# Fitting a nanobody to the loops of CheD

How do you grip a surface made mostly of loops, where greasy side chains, charged groups and exposed backbone lie close together? Covering the nonpolar parts is usually favorable, but any polar group buried along the way needs a partner to replace the water it loses. That is the problem at this site on the probable chemoreceptor glutamine deamidase CheD from Eubacteriales. All structures and binding outcomes here are computed rather than measured.

Target sequence: MAQKIVEIADLKTGGKNDELVTYALGSCVGICMYDEGLHIGGLLHAMLPDAYAGSMEHMDGRRDMCPERYVNTGIERLYKTLCVRGADSGNLKVKIIGGANMFSFDFSDKNMDIGTQNVIQSKRILSEMGIPVVAQMTGGTVGRTIKFYPGDARVEISATDGTKHII

Starting nanobody (VHH, 119 residues): QVQLQESGGGLVQPGGSLRLSCAASGFTFRENIMYWVRQAPEKGLEWVSTIDLRGRDIYYKDSVKGRFTVSRDNAKNTLYLQMNSLKPEDAAQYYCATEVYDRDVRPYRGQGTQVTVSS

Numbering runs sequentially along each chain rather than following an antibody scheme.

In the starting model, binder Y35, V37, L45 and W47 gather around target F105. CDR2 meets target M47, L48 and a charged stretch around D64, while CDR3 lies against target Y23 to C28, M102 and F103. Each variant is made from the running best and compared with it.

## R54F

Binder R54, in CDR2, forms a salt bridge with target D64 and is replaced by phenylalanine. The R54F variant may well bind more tightly than the starting design, according to the prediction, and it becomes the running best.

F54 rests against target R69. An exposed salt bridge often earns little, because both partners are well hydrated when apart, so a ring lying against arginine may be the better bargain. Removing a positive charge near R69 could also help.

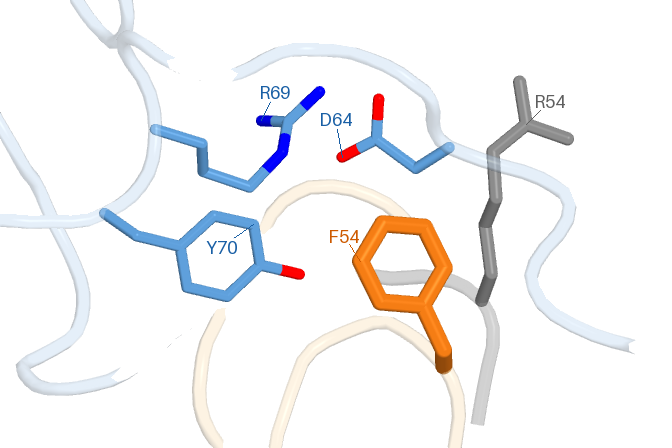
R54F is shown with target D64, R69 and Y70, the old side chain in gray, the new one in orange and target residues in blue. In every panel, a dashed line is a polar contact in that particular model; a bond that most other predictions lack is treated as absent in the text.

## R56W and P107A

Binder R56, in CDR2, now hydrogen-bonds to the backbone of target G61 and lies near target R62 and R63. Binder P107, in CDR3, contacts target M102 and F103. Together, R56W and P107A are likely an improvement in predicted binding, and both join R54F in the running best.

W56 lies against target H58, R63 and D64, and binder D57 gains a hydrogen bond to the backbone of target G54. A107 keeps the partners proline had. Trading charge repulsion for broad aromatic contact is a plausible explanation, although this variant cannot divide the credit between the two replacements.

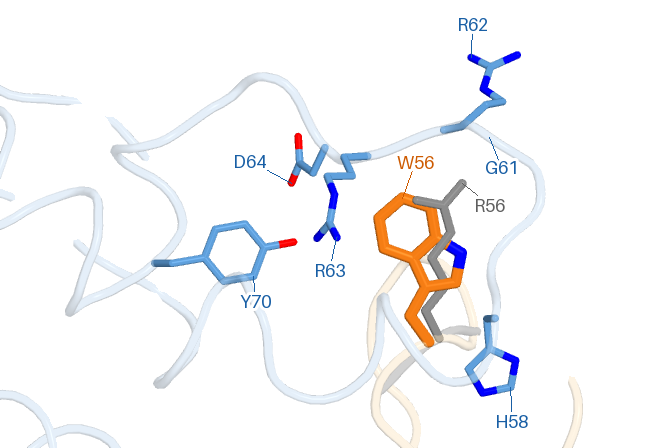
R56W is shown with target H58, G61, R62, R63, D64 and Y70.

## G55S

Binder G55, between the two new aromatics, only grazes target H58. With serine there, the variant is predicted to underperform the running best and is dropped.

S55 makes only glancing contact with target E57, so the contacts explain little. Glycine may allow a CDR2 backbone shape that serine finds harder to adopt.

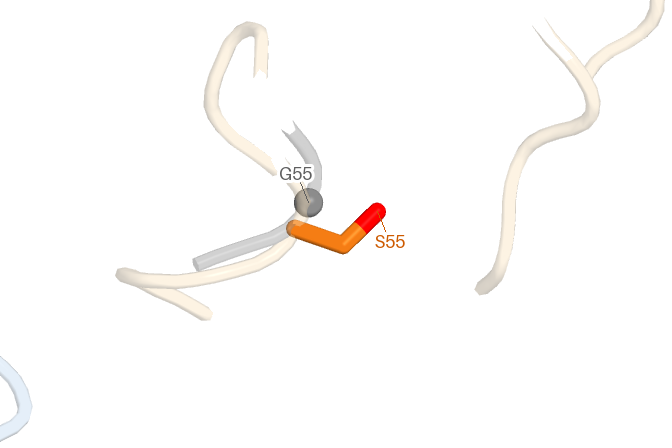
G55S is shown with no target residue close enough to be drawn.

## G55S and W56R

This variant pairs serine at binder G55, which brushes target H58, with arginine at W56, which contacts target H58, R63 and D64. Predicted binding is impaired, and neither replacement is kept.

S55 still skims target H58, while R56 hydrogen-bonds to target Y70 in place of the ring's contacts. Since G55S is unfavorable alone, arginine's share of the loss is unclear.

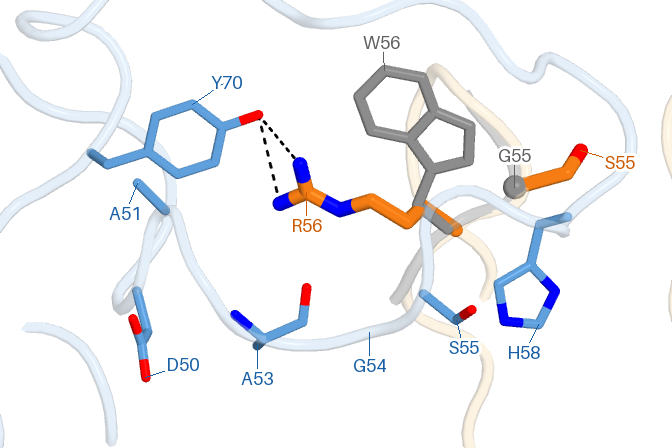
W56R and G55S are shown with nearby target residues, including G54, S55, H58 and Y70.

## I33L and W56N

Binder I33, in CDR1, touches target L48, and binder W56 covers target H58, R63 and D64. With I33L and W56N in place, modelled binding is weaker than for the running best, which stays unchanged.

L33 reaches target L48 and I114, but binder T50 loses its own contact with I114. N56 hydrogen-bonds to target H58. A small amide may be poor compensation for the ring, though either replacement could be responsible.

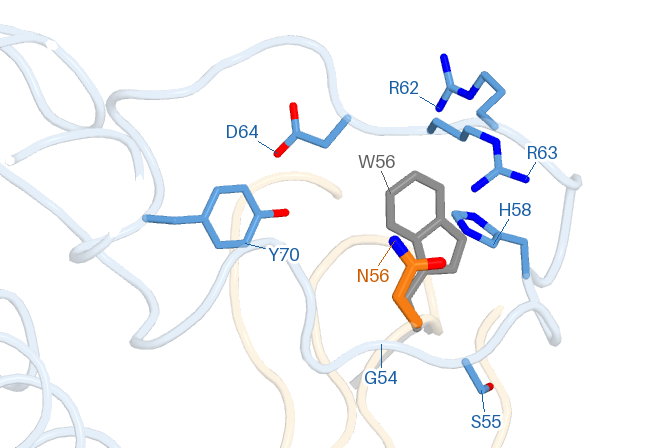
W56N is shown with nearby target residues, including H58, R63, D64 and Y70.

## W56S

Here the only change is serine for binder W56, the ring against target H58, R63 and D64. Taken alone, W56S is predicted to bind far less tightly than the running best and is discarded.

S56 contacts target G54 and makes a backbone-to-backbone hydrogen bond with it, while binder D57 loses its bond to that residue. Serine probably cannot make up for the surface that tryptophan covers.

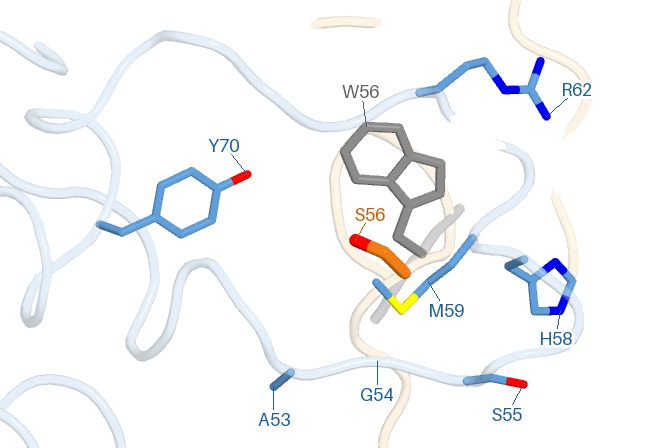
W56S is shown with nearby target residues, including A53, G54, S55 and H58.

## G55S and D104T

Both binder positions are peripheral: G55 brushes target H58, and D104, in CDR3, lightly touches target A24 and T160. The pair is likely a setback for predicted binding and is not carried forward.

S55 has no consistent target partner, and T104 keeps the same faint contacts as aspartate. G55S could account for the loss, so this says little about threonine.

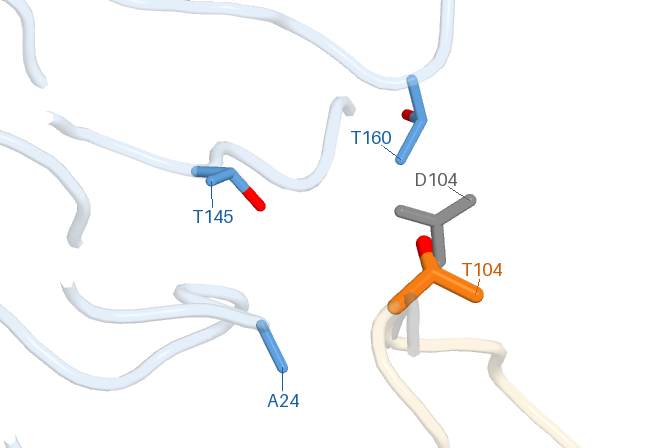
D104T is shown with target A24, T145 and T160.

## V105W

Binder V105, in CDR3, sits against target A24 and G26 and is replaced by tryptophan. The prediction puts this variant far behind the running best, so valine stays.

W105 keeps those partners and adds target M102, V142 and G143, but binder E99 loses close contact with target S27 and M102. The bulky ring seems to disturb its neighbor's fit. Touching more of the target need not pay if it displaces something useful.

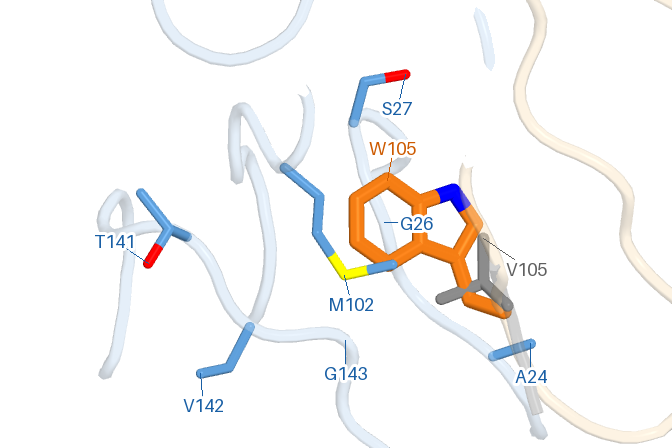
V105W is shown with nearby target residues, including A24, G26, S27, M102, V142 and G143.

## W56R and D57L

Binder W56 contacts target H58, R63 and D64, and binder D57 hydrogen-bonds to the backbone of target G54. Under W56R and D57L, predicted binding is roughly preserved, and the running best stays as it is.

R56 hydrogen-bonds to target Y70 and the backbones of target A51, A53 and S55, and lies against S55 and M59. L57 meets target P49, and binder F54 gains contact with target M59. This alternative network apparently offsets the lost contacts, though neither replacement can be credited alone.

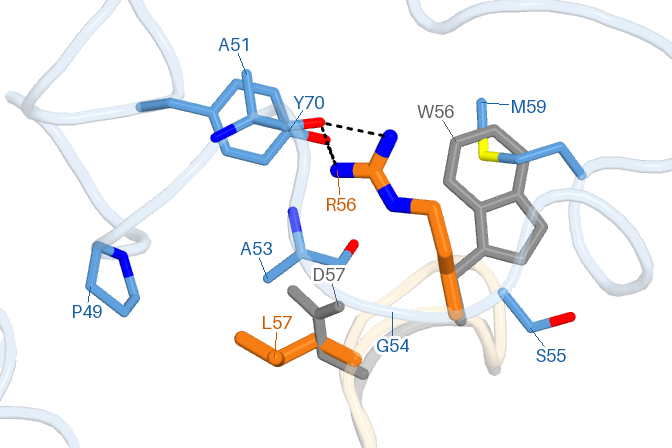
W56R and D57L are shown with target P49, A51, A53, G54, S55, M59 and Y70.

## W56I

Isoleucine now replaces binder W56 beside target H58, R63 and D64. With W56I in place, computed binding is much weaker than for the running best, and tryptophan is retained.

I56 touches target S55 instead. Binder F54 loses contact with target D64, and binder D57 loses its bond to target G54. Hydrophobicity alone appears insufficient, perhaps because a short, branched side chain lacks the reach to support this arrangement.

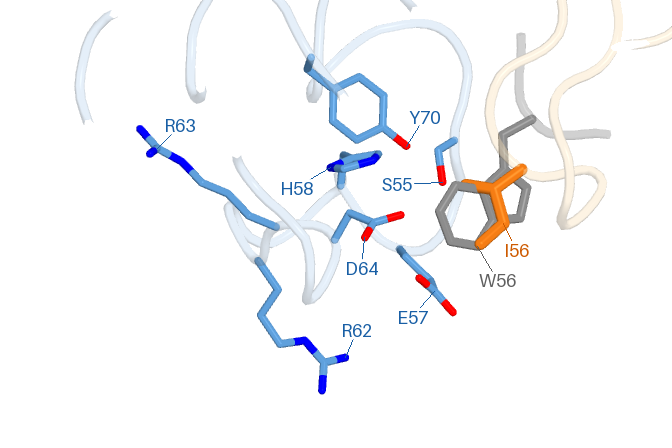
W56I is shown with nearby target residues, including S55, H58, R63 and D64.

## L53I

Binder L53, in CDR2, spans target M47 and R69 and is replaced by its isomer. On its own, L53I is expected to bind far less tightly than the running best and is set aside.

I53 keeps target R69 but loses M47. Moving the branch closer to the backbone probably spoils the fit against methionine, a reminder that conservative replacements still change shape.

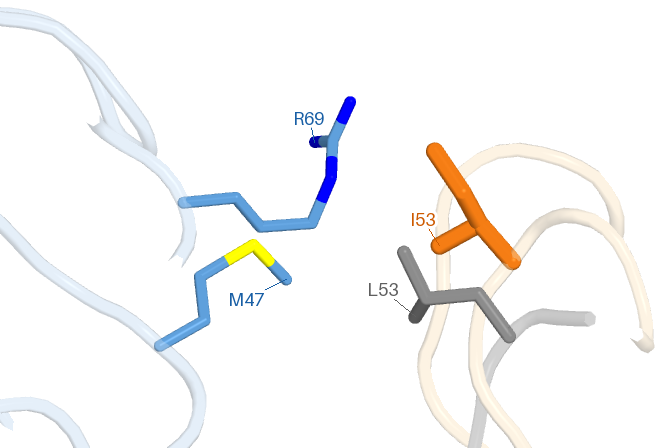
L53I is shown with target M47 and R69.

## N32S and D57L

Binder N32, in CDR1, has no lasting contact with the target, while binder D57 bonds to the backbone of target G54. N32S with D57L is likely a wash for predicted binding, and neither is adopted.

S32 also stays out of contact. L57 meets target P49, and binder L53 loses target M47. The new nonpolar contact may balance the losses. It is also possible that losing M47 is only part of the trouble with L53I.

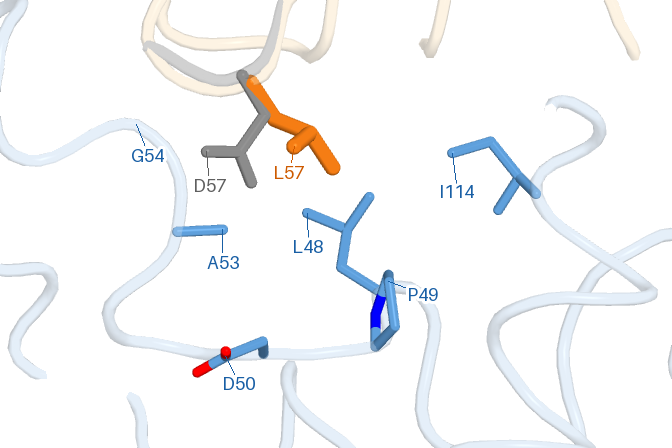
D57L is shown with target L48, P49, D50, A53, G54 and I114.

## D102G

Binder D102, in CDR3, just reaches target A24 and is replaced by glycine. The variant is predicted to roughly match the running best and is not carried forward.

G102 only skirts target Y23 and A24. The aspartate side chain probably contributes little at this edge of the interface.

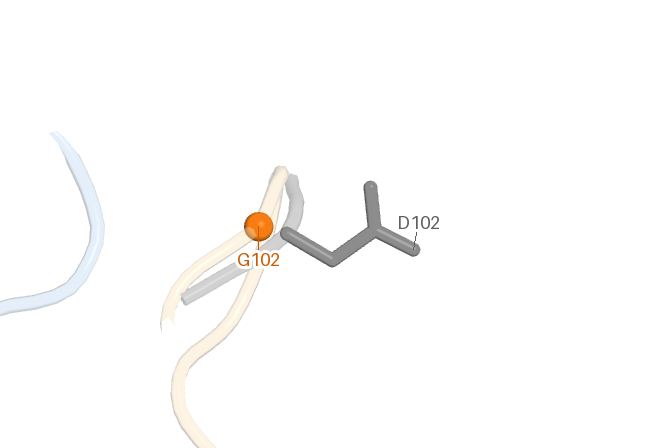
D102G is shown with no target residue near enough to be drawn.

## E99D and V105L

Binder E99, in CDR3, nestles among target G26, S27, M102 and F103, hydrogen-bonding to both the side chain and backbone of S27. Binder V105 contacts target A24 and G26. Under E99D and V105L, predicted binding is severely impaired, and both are dropped.

D99 retains only target F103, and L105 only target A24. Binder T50 also loses target I114. Aspartate, one methylene shorter, probably cannot reach S27, but leucine may share the blame, since V105W also disturbs this region.

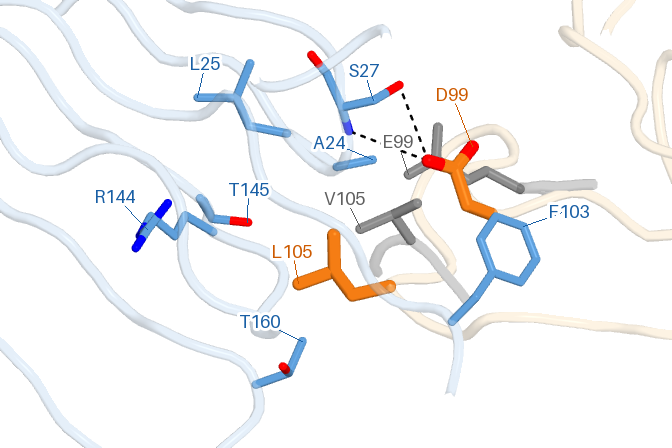
V105L and E99D are shown with nearby target residues, including A24, L25, S27 and F103.

## L53Q

Glutamine replaces binder L53, which lies against target M47 and R69. With L53Q in place, modelled binding is weaker than for the running best, so leucine stays.

Q53 hydrogen-bonds to target R69, and binder D52 gains a salt bridge to the same arginine. Binder D57 exchanges its bond to target G54 for one to Y70 and contact with L48. Meanwhile, position 53 loses target M47, and binder F54 and W56 both lose target D64. The new polar interactions apparently fail to repay the disrupted packing.

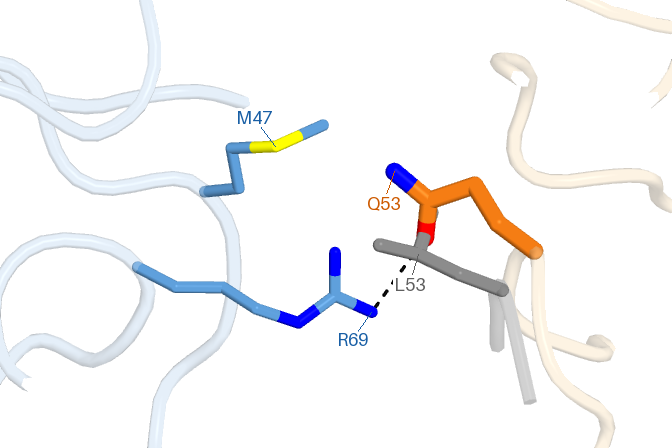
L53Q is shown with target M47 and R69.

## The overall best: R54F, R56W and P107A

The best design carries these three replacements. It is predicted to bind far better than the start, and its interface is modelled with confidence.

Final sequence: QVQLQESGGGLVQPGGSLRLSCAASGFTFRENIMYWVRQAPEKGLEWVSTIDLFGWDIYYKDSVKGRFTVSRDNAKNTLYLQMNSLKPEDAAQYYCATEVYDRDVRAYRGQGTQVTVSS

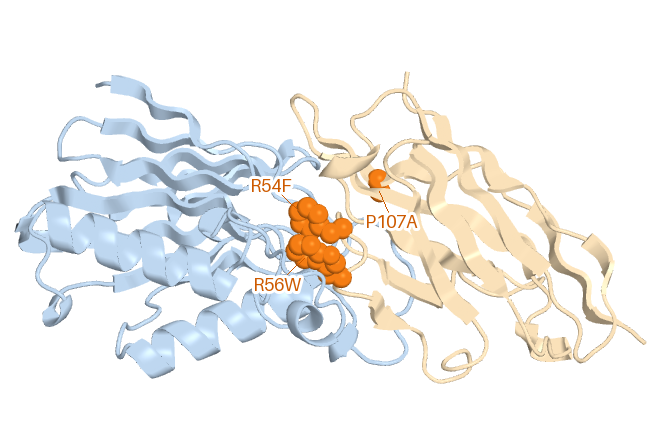
The final complex is shown with the target in pale blue, the binder in pale orange and the side chains that differ from the start as orange spheres.

## What this target wants from a binder

The predictions favor aromatics against the target's charged stretch: binder F54 at target D64 and R69, and binder W56 at target H58, R63 and D64. Arginine at 56 with leucine at 57 is a comparable alternative. Beside them, the predictions prefer binder L53, facing target M47 and R69, and glycine at 55.

In CDR3, they favor keeping E99 bonded to target S27, with compact V105 against target A24 and G26. Binder A107 fits against target M102 and F103, though its separate contribution is unknown. Binder Y35, V37, L45, W47 and Y59 cover the hydrophobic patch around target F105 and M112, but no variant tests them. Binder positions 32, 57 and 102 appear to tolerate the replacements tried.

The predictions argue against serine or isoleucine at binder position 56, isoleucine or glutamine at 53, serine at 55, tryptophan at 105, and E99D combined with V105L. They favor side chains that fit their own spot while leaving their neighbors well placed.